# Fitting an antibody Fv to dihydroneopterin aldolase

The binder covers a mostly helical surface of 7,8-dihydroneopterin aldolase from Bacteroidia, where hydrophobic and charged side chains lie side by side. Every structure here is a prediction, and every statement about binding is inferred from those models, with nothing measured.

Target sequence: MTTQIRLDKMKFYAYHGVMEQERNVGNHFTVDLTITAPLEAATRTDALEDTINYAEVFAVVKREMDIPSRLLEHVGGRILASLKASFPQITALEVKVSKMSPPFGGDVESAAVILRETYKA

Starting Fv: VH: EVQLVESGGGLVQPDGSLRLSCAVSGYSAISILELNWIRQTPGKGLEWVASVYSSGSTQYNPSVKGRITISRDGSKNTFYLQMNSLRAEDTAVYYCAKADYREAPGALLVWGQGTLVTVSS VL: DIQLTQSPSSLSASVGDRVTITCRASKSLDDFPVAFLNWYQQKPGRAPKLLIYAASNLASGVPSRFSGSGSGTHFTLTISSLQPEDFATYYCQQNLSFPYTFGQGTKVEIK

This is the structural model for those sequences.
Amino acid sequence: MTTQIRLDKMKFYAYHGVMEQERNVGNHFTVDLTITAPLEAATRTDALEDTINYAEVFAVVKREMDIPSRLLEHVGGRILASLKASFPQITALEVKVSKMSPPFGGDVESAAVILRETYKA
Amino acid sequence: EVQLVESGGGLVQPDGSLRLSCAVSGYSAISILELNWIRQTPGKGLEWVASVYSSGSTQYNPSVKGRITISRDGSKNTFYLQMNSLRAEDTAVYYCAKADYREAPGALLVWGQGTLVTVSS
Amino acid sequence: DIQLTQSPSSLSASVGDRVTITCRASKSLDDFPVAFLNWYQQKPGRAPKLLIYAASNLASGVPSRFSGSGSGTHFTLTISSLQPEDFATYYCQQNLSFPYTFGQGTKVEIK
Repeated sequence: MTTQIRLDKMKFYAYHGVMEQERNVGNHFTVDLTITAPLEAATRTDALEDTINYAEVFAVVKREMDIPSRLLEHVGGRILASLKASFPQITALEVKVSKMSPPFGGDVESAAVILRETYKA
Repeated sequence: EVQLVESGGGLVQPDGSLRLSCAVSGYSAISILELNWIRQTPGKGLEWVASVYSSGSTQYNPSVKGRITISRDGSKNTFYLQMNSLRAEDTAVYYCAKADYREAPGALLVWGQGTLVTVSS
Repeated sequence: DIQLTQSPSSLSASVGDRVTITCRASKSLDDFPVAFLNWYQQKPGRAPKLLIYAASNLASGVPSRFSGSGSGTHFTLTISSLQPEDFATYYCQQNLSFPYTFGQGTKVEIK
């Protein structure tokens, strides 16, 4: 059995960006997250200790988003590292960090990076 | 079990400098997701001073920004608070505290015993 | 900055009493699914100790006579039956946004 937890469209106002104006003014971001972990025991036990608490996951993501980075890749990388450190049972992670209405003047609704990691069991 | 022990407090003159240490035992300092310095005075109560994250990112209370630097030395399993240009209002008991994200979303679960800093001429 | 105001600033109570302390925030501390409000107990000469996190969750090892409730800008800490070891100062703290801030404290004294 393969089990996953998804947190879709976590919304943040944050200050990531290469340009100084971006870091001063801020922008709207979303984070989409897929967590792969061995949660099979929770499907049988209904026990909280056998799963990953999504409120705890949200708190990790929020803290990393509250700390500015220049690059979306960097904030995405911090999210992956912090989640794995907090929840050692994670076997794979995918994070998508999206900046809404990027300031590049094009008709682009969002710019995003997607990072995927797998961890040895 | 994680333990934090502060040291380096004492009497210092105005405009002086002092470096506080937070020695970590039972856990690796480089694995701590968020380490905080909190200070306490009878007049102002508890005040958050600074945070350092596993990524190396830092955050400071605006009241101390520019005068105080938080850092980590993994080889010594120790965090530091470098305080410069000290003022009378910096007189306080200084605690280091580890945030927890696994049980409590960023709450300060593990505290040291505190070290007293006195700024007087 | 988010200001936290506790009521009362101090109170006197007897062992066995029900005690309620309130904390009001200058803006909502909710960022679903978390309410970013924590409660700490501090005895003289000691560091603060976490009691309640995320408004209503009891920290490990904390007696069940402690409970927290509330959301948005209004939060309460309740001690259902005060014990001798509960005479201390209690602080609320927000960790929603930097700078993190604490309430001014509520001292619970023996009557």

Binder residues are marked VH or VL and numbered sequentially along each chain. Each design is compared with the parent sequence, the best one so far.

## Design 1: VH S57N, VH Q59E, VL A55G

Together, these mutations are expected to reduce affinity sharply. In the parent, VH Ser57 grazes target Ile67 and Arg78, VH Gln59 grazes target Ile67 and Pro68, and VL Ala55 makes no lasting contact. The variant cannot be placed reliably, so the cause remains open.

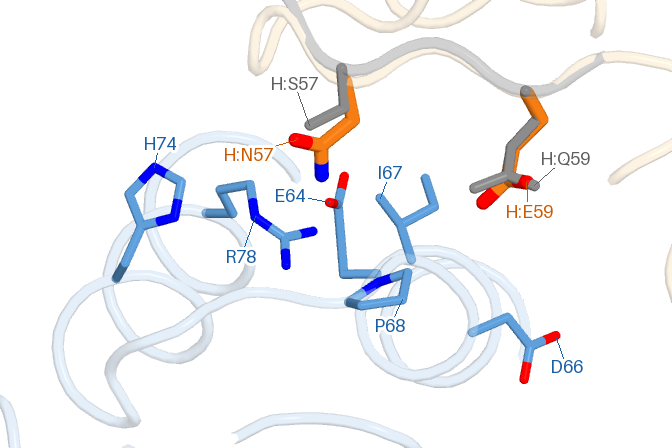
VH S57N and Q59E are overlaid on the parent pose near target Ile67, Pro68 and Arg78, with old side chains gray, new ones orange and target residues blue. Dashes in these pictures mark polar contacts in a single prediction; the description keeps to bonds found in a majority of the models.

## Design 2: VH S54Q, VL V34F, VL N95Y

This combination is also expected to reduce affinity greatly. Originally, VH Ser54 brushes target Ser82, VL Val34 rests on target Ala55, and VL Asn95 makes a backbone hydrogen bond to target Arg63. All the replacements are larger, so crowding is plausible, but no dependable pose emerges to show it.

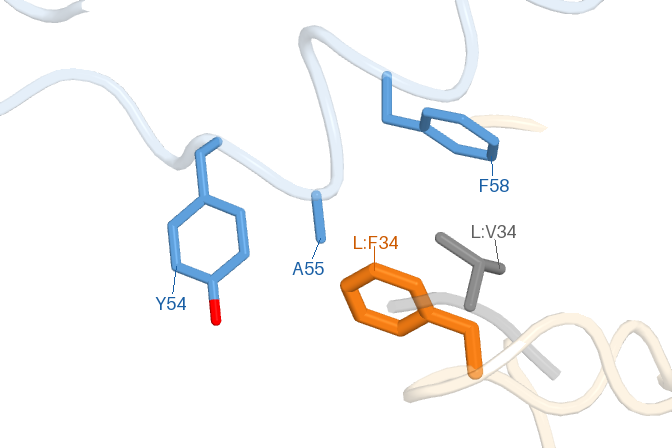
VL V34F is overlaid on the parent pose beside target Tyr54, Ala55 and Phe58.

## Design 3: VH P105L

VH P105L is expected to enhance affinity. The proline in CDR-H3 sits against target Ala59, whereas leucine lies on target Ala55 and Glu56. Nearby, VH Arg102 gains a salt bridge to target Glu56 and settles against target Ser86, hydrogen-bonding to its backbone. Releasing proline's backbone constraint may let the loop fit the helices better. This design becomes the parent.

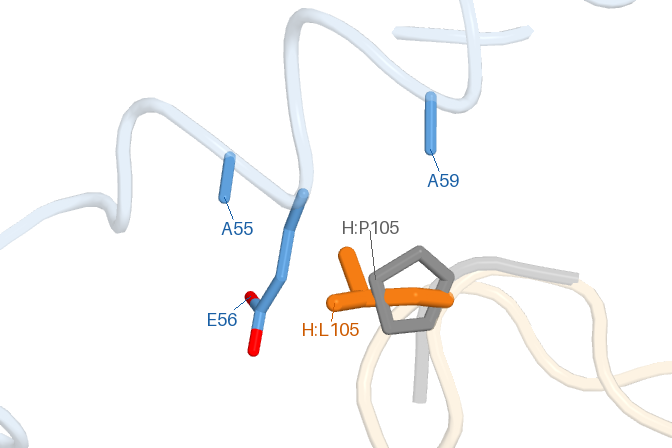
VH P105L is shown with target Ala55, Glu56 and Ala59.

## Design 4: VH S57T, VL F36N, VL F98V

These mutations are expected to reduce affinity substantially. VL Phe36 covers target Phe58 and Lys62, and VL Phe98 covers target Asp66 and Ile67; neither smaller replacement keeps a steady contact. The pose shifts, with VH Thr57 hydrogen-bonding to target Glu64 while VH packing on target Val60, Ile67 and Arg78 is lost. New polar contacts apparently cannot repay the lost packing, though no mutation is isolated.

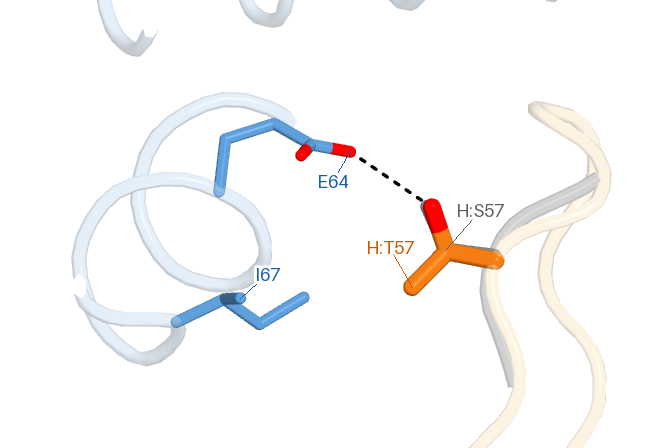
VH S57T appears near target Glu64 and Ile67, with the old binder overlaid on the new pose.

## Design 5: VH Q59M

Methionine at VH 59 is expected to enhance affinity. Glutamine only skims target Ile67 and Pro68, but methionine packs against Ile67. A flexible nonpolar chain probably suits this hydrophobic loop better than an amide does. The mutation is carried forward.

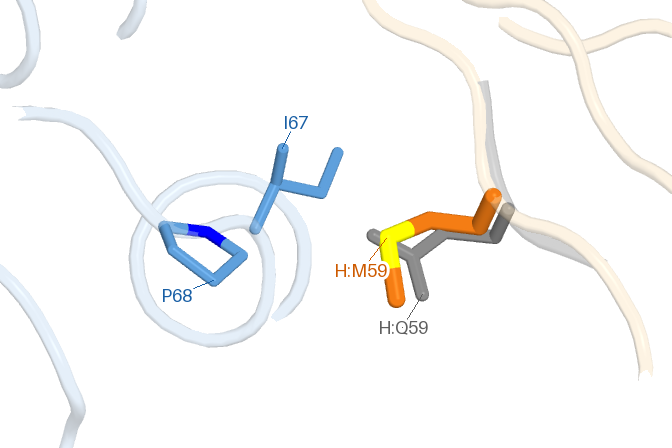
VH Q59M is shown beside target Ile67 and Pro68.

## Design 6: VH Y53R

A large reduction in affinity is expected from VH Y53R. Like tyrosine, arginine lies against target Arg63 and Ile67, and it adds a salt bridge to target Glu64. However, VH Glu34 loses its salt bridge to target Arg63. Placing another positive charge beside Arg63 may cost more than the new pairing returns.

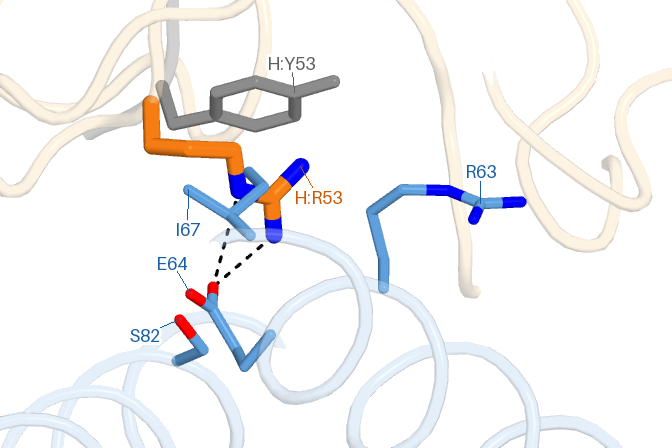
VH Y53R is shown with target Arg63, Glu64, Ile67 and Ser82.

## Design 7: VH S57N

Alone, VH S57N is expected to leave affinity about the same. Asparagine packs on target Ile67, which serine only grazes, while VL Pro33 loses contact with target Tyr54. The parent stays. This tolerance suggests that design 1 suffers from its other mutations or their combination, although the parent has since changed.

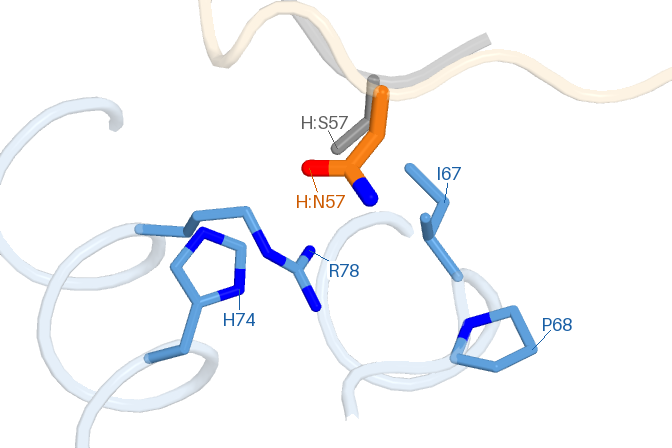
VH S57N is shown near target Ile67, Pro68, His74 and Arg78.

## Design 8: VL F98K

VL F98K is expected to reduce affinity. Phenylalanine rests on target Asp66, and although lysine could in principle pair with that carboxylate, it finds no stable contact. As with valine in design 4, the broad packing surface of the ring seems to be missed.

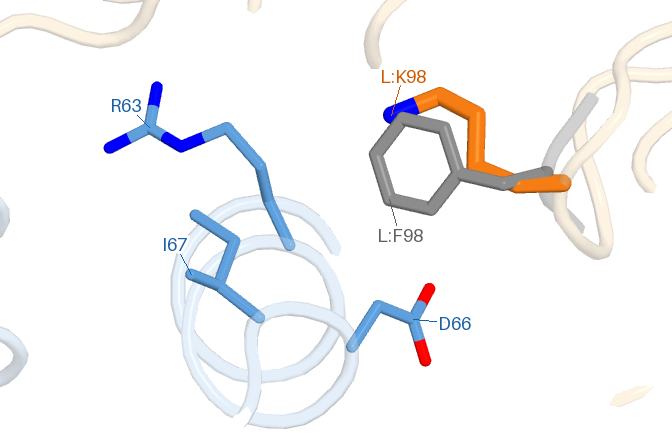
VL F98K is shown with target Arg63, Asp66 and Ile67.

## Design 9: VH Y101P, VH R102T, VL N95R

This set is expected to reduce affinity markedly. VH Pro101 keeps tyrosine's packing on target Ala59, Val60 and Arg63 but lacks its hydrogen bond to Arg63. VH Thr102 touches target Glu56 and Phe87 without arginine's salt bridge or hydrogen bond. VL Arg95 loses the backbone hydrogen bond to target Arg63, and the link between VH Glu34 and Arg63 also breaks, as does that between VH Met59 and target Ile67. The lost polar contacts probably matter, but their shares cannot be separated.

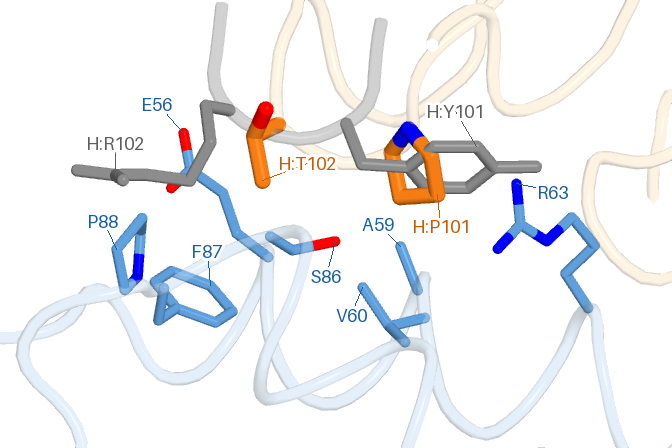
VH Y101P and R102T are shown with target Glu56, Ala59, Val60, Arg63, Ser86 and Phe87.

## Design 10: VL F36I

Isoleucine at VL 36 is expected to reduce affinity severely. The parent's ring packs against target Phe58 and Lys62, while the variant has no trustworthy pose. With asparagine also faring poorly in design 4, the likely need is a flat aromatic face, beyond hydrophobicity alone.

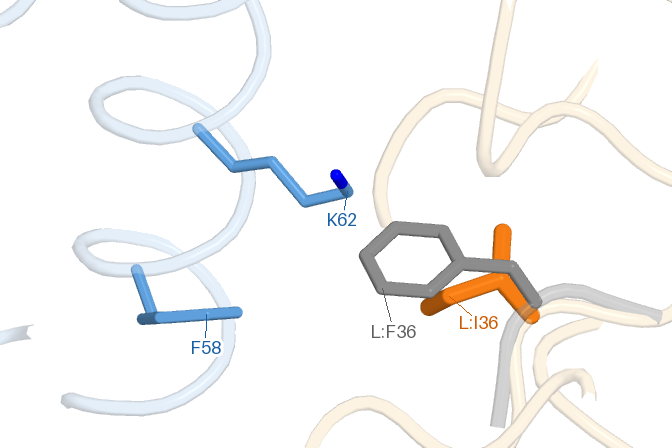
VL F36I is overlaid on the parent pose beside target Phe58 and Lys62.

## Design 11: VH L33V

VH L33V is expected to reduce affinity. Leucine lightly touches target Ser82, Ala85 and Ser86, and valine packs on Ala85. Meanwhile, VH Arg102 loses its salt bridge to target Glu56 and its hydrogen bond to target Ser86, so the cost may be indirect.

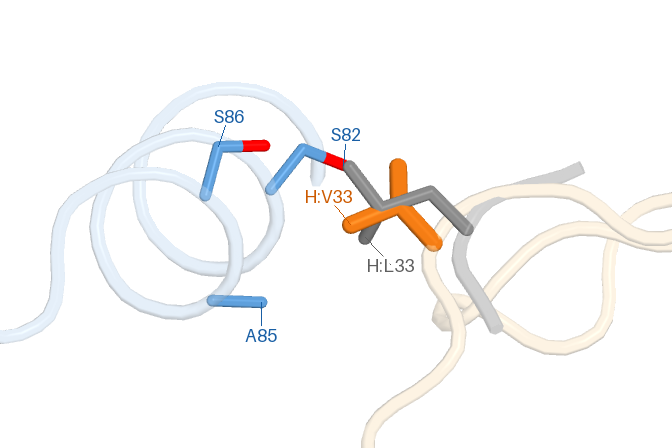
VH L33V is shown with target Ser82, Ala85 and Ser86.

## Design 12: VH R102E

This charge reversal is expected to reduce affinity steeply. Arginine pairs with target Glu56, hydrogen-bonds to the Ser86 backbone and packs on Ser86 and Phe87. The variant yields no credible pose, plausibly because glutamate repels Glu56 and cannot donate that hydrogen bond.

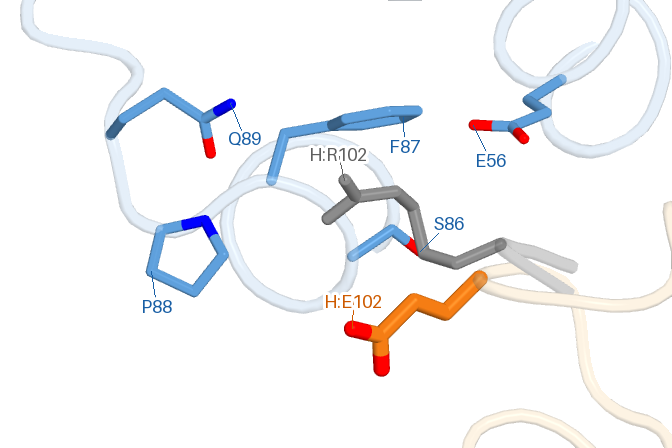
VH R102E is overlaid on the parent pose near target Glu56, Ser86 and Phe87.

## Design 13: VH L105F

Phenylalanine at VH 105 is expected to reduce affinity. It retains leucine's contacts with target Ala55 and Glu56 and reaches Ala59 too. Yet VH Glu34 loses its salt bridge to target Arg63, and VL Pro33 leaves target Tyr54. The larger ring may nudge the surrounding interface out of place.

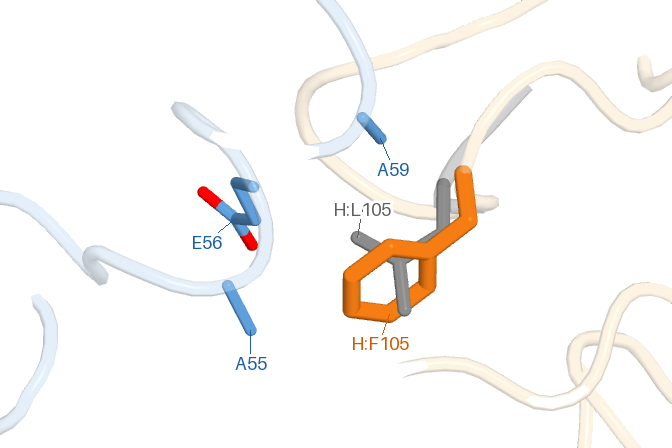
VH L105F is shown with target Ala55, Glu56 and Ala59.

## Design 14: VH I30L, VL L96F, VL Y100F

These mutations together are expected to enhance affinity. VL Phe96 keeps leucine's backbone hydrogen bond to target Lys62 and adds packing on that residue. VL Phe100 trades tyrosine's hydrogen bond to target Arg63 for packing. VH position 30 has no steady contact either way. Aromatic rings suit long basic side chains, which may explain the gain, though no single mutation can be credited. All are kept.

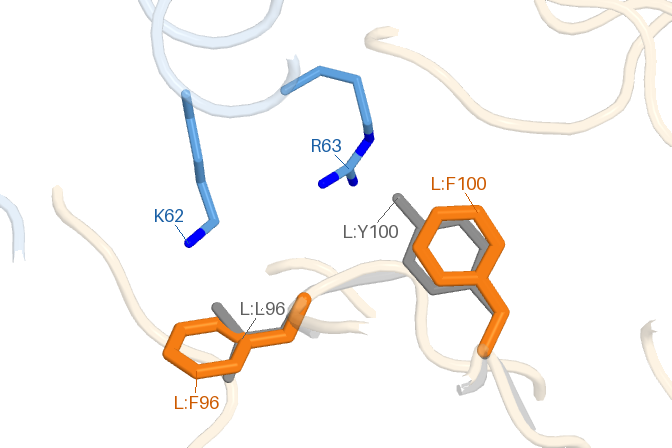
VL L96F and Y100F are shown with target Lys62 and Arg63.

## What this target wants

Design 14 is the best overall, combining VH I30L, Q59M and P105L with VL L96F and Y100F. Its interface is modelled confidently, and its predicted affinity is far above that of the starting Fv.

Final Fv: VH: EVQLVESGGGLVQPDGSLRLSCAVSGYSALSILELNWIRQTPGKGLEWVASVYSSGSTMYNPSVKGRITISRDGSKNTFYLQMNSLRAEDTAVYYCAKADYREALGALLVWGQGTLVTVSS VL: DIQLTQSPSSLSASVGDRVTITCRASKSLDDFPVAFLNWYQQKPGRAPKLLIYAASNLASGVPSRFSGSGSGTHFTLTISSLQPEDFATYYCQQNFSFPFTFGQGTKVEIK

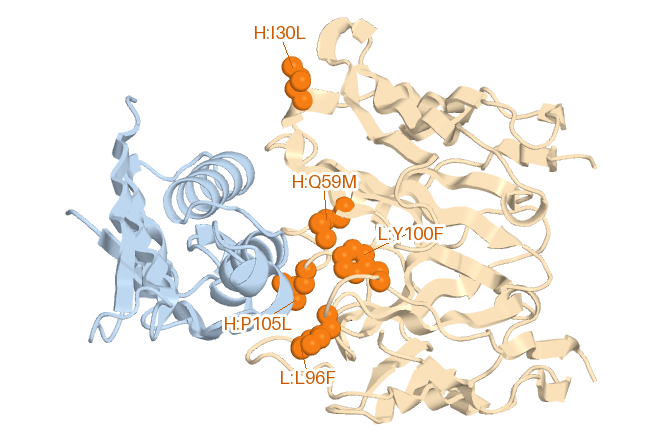
The final complex shows the target in pale blue, the binder in pale orange and the mutated side chains as orange spheres.

The predictions favor aromatic side chains around target Phe58, Lys62, Arg63 and Asp66. VL Phe36, VL Phe98 and VH Tyr53 have direct support, while VH Tyr101, VL Phe96 and VL Phe100 are tested only in combinations. The models also favor arginine at VH 102 to bridge target Glu56 and Ser86, leucine at VH 105 over target Ala55, and nonpolar methionine at VH 59 against target Ile67.

They disfavor replacing those rings with smaller or positively charged residues, placing an acid opposite target Glu56, shortening VH Leu33 and enlarging VH Leu105. An added contact is a poor guide when it comes at the expense of existing ones.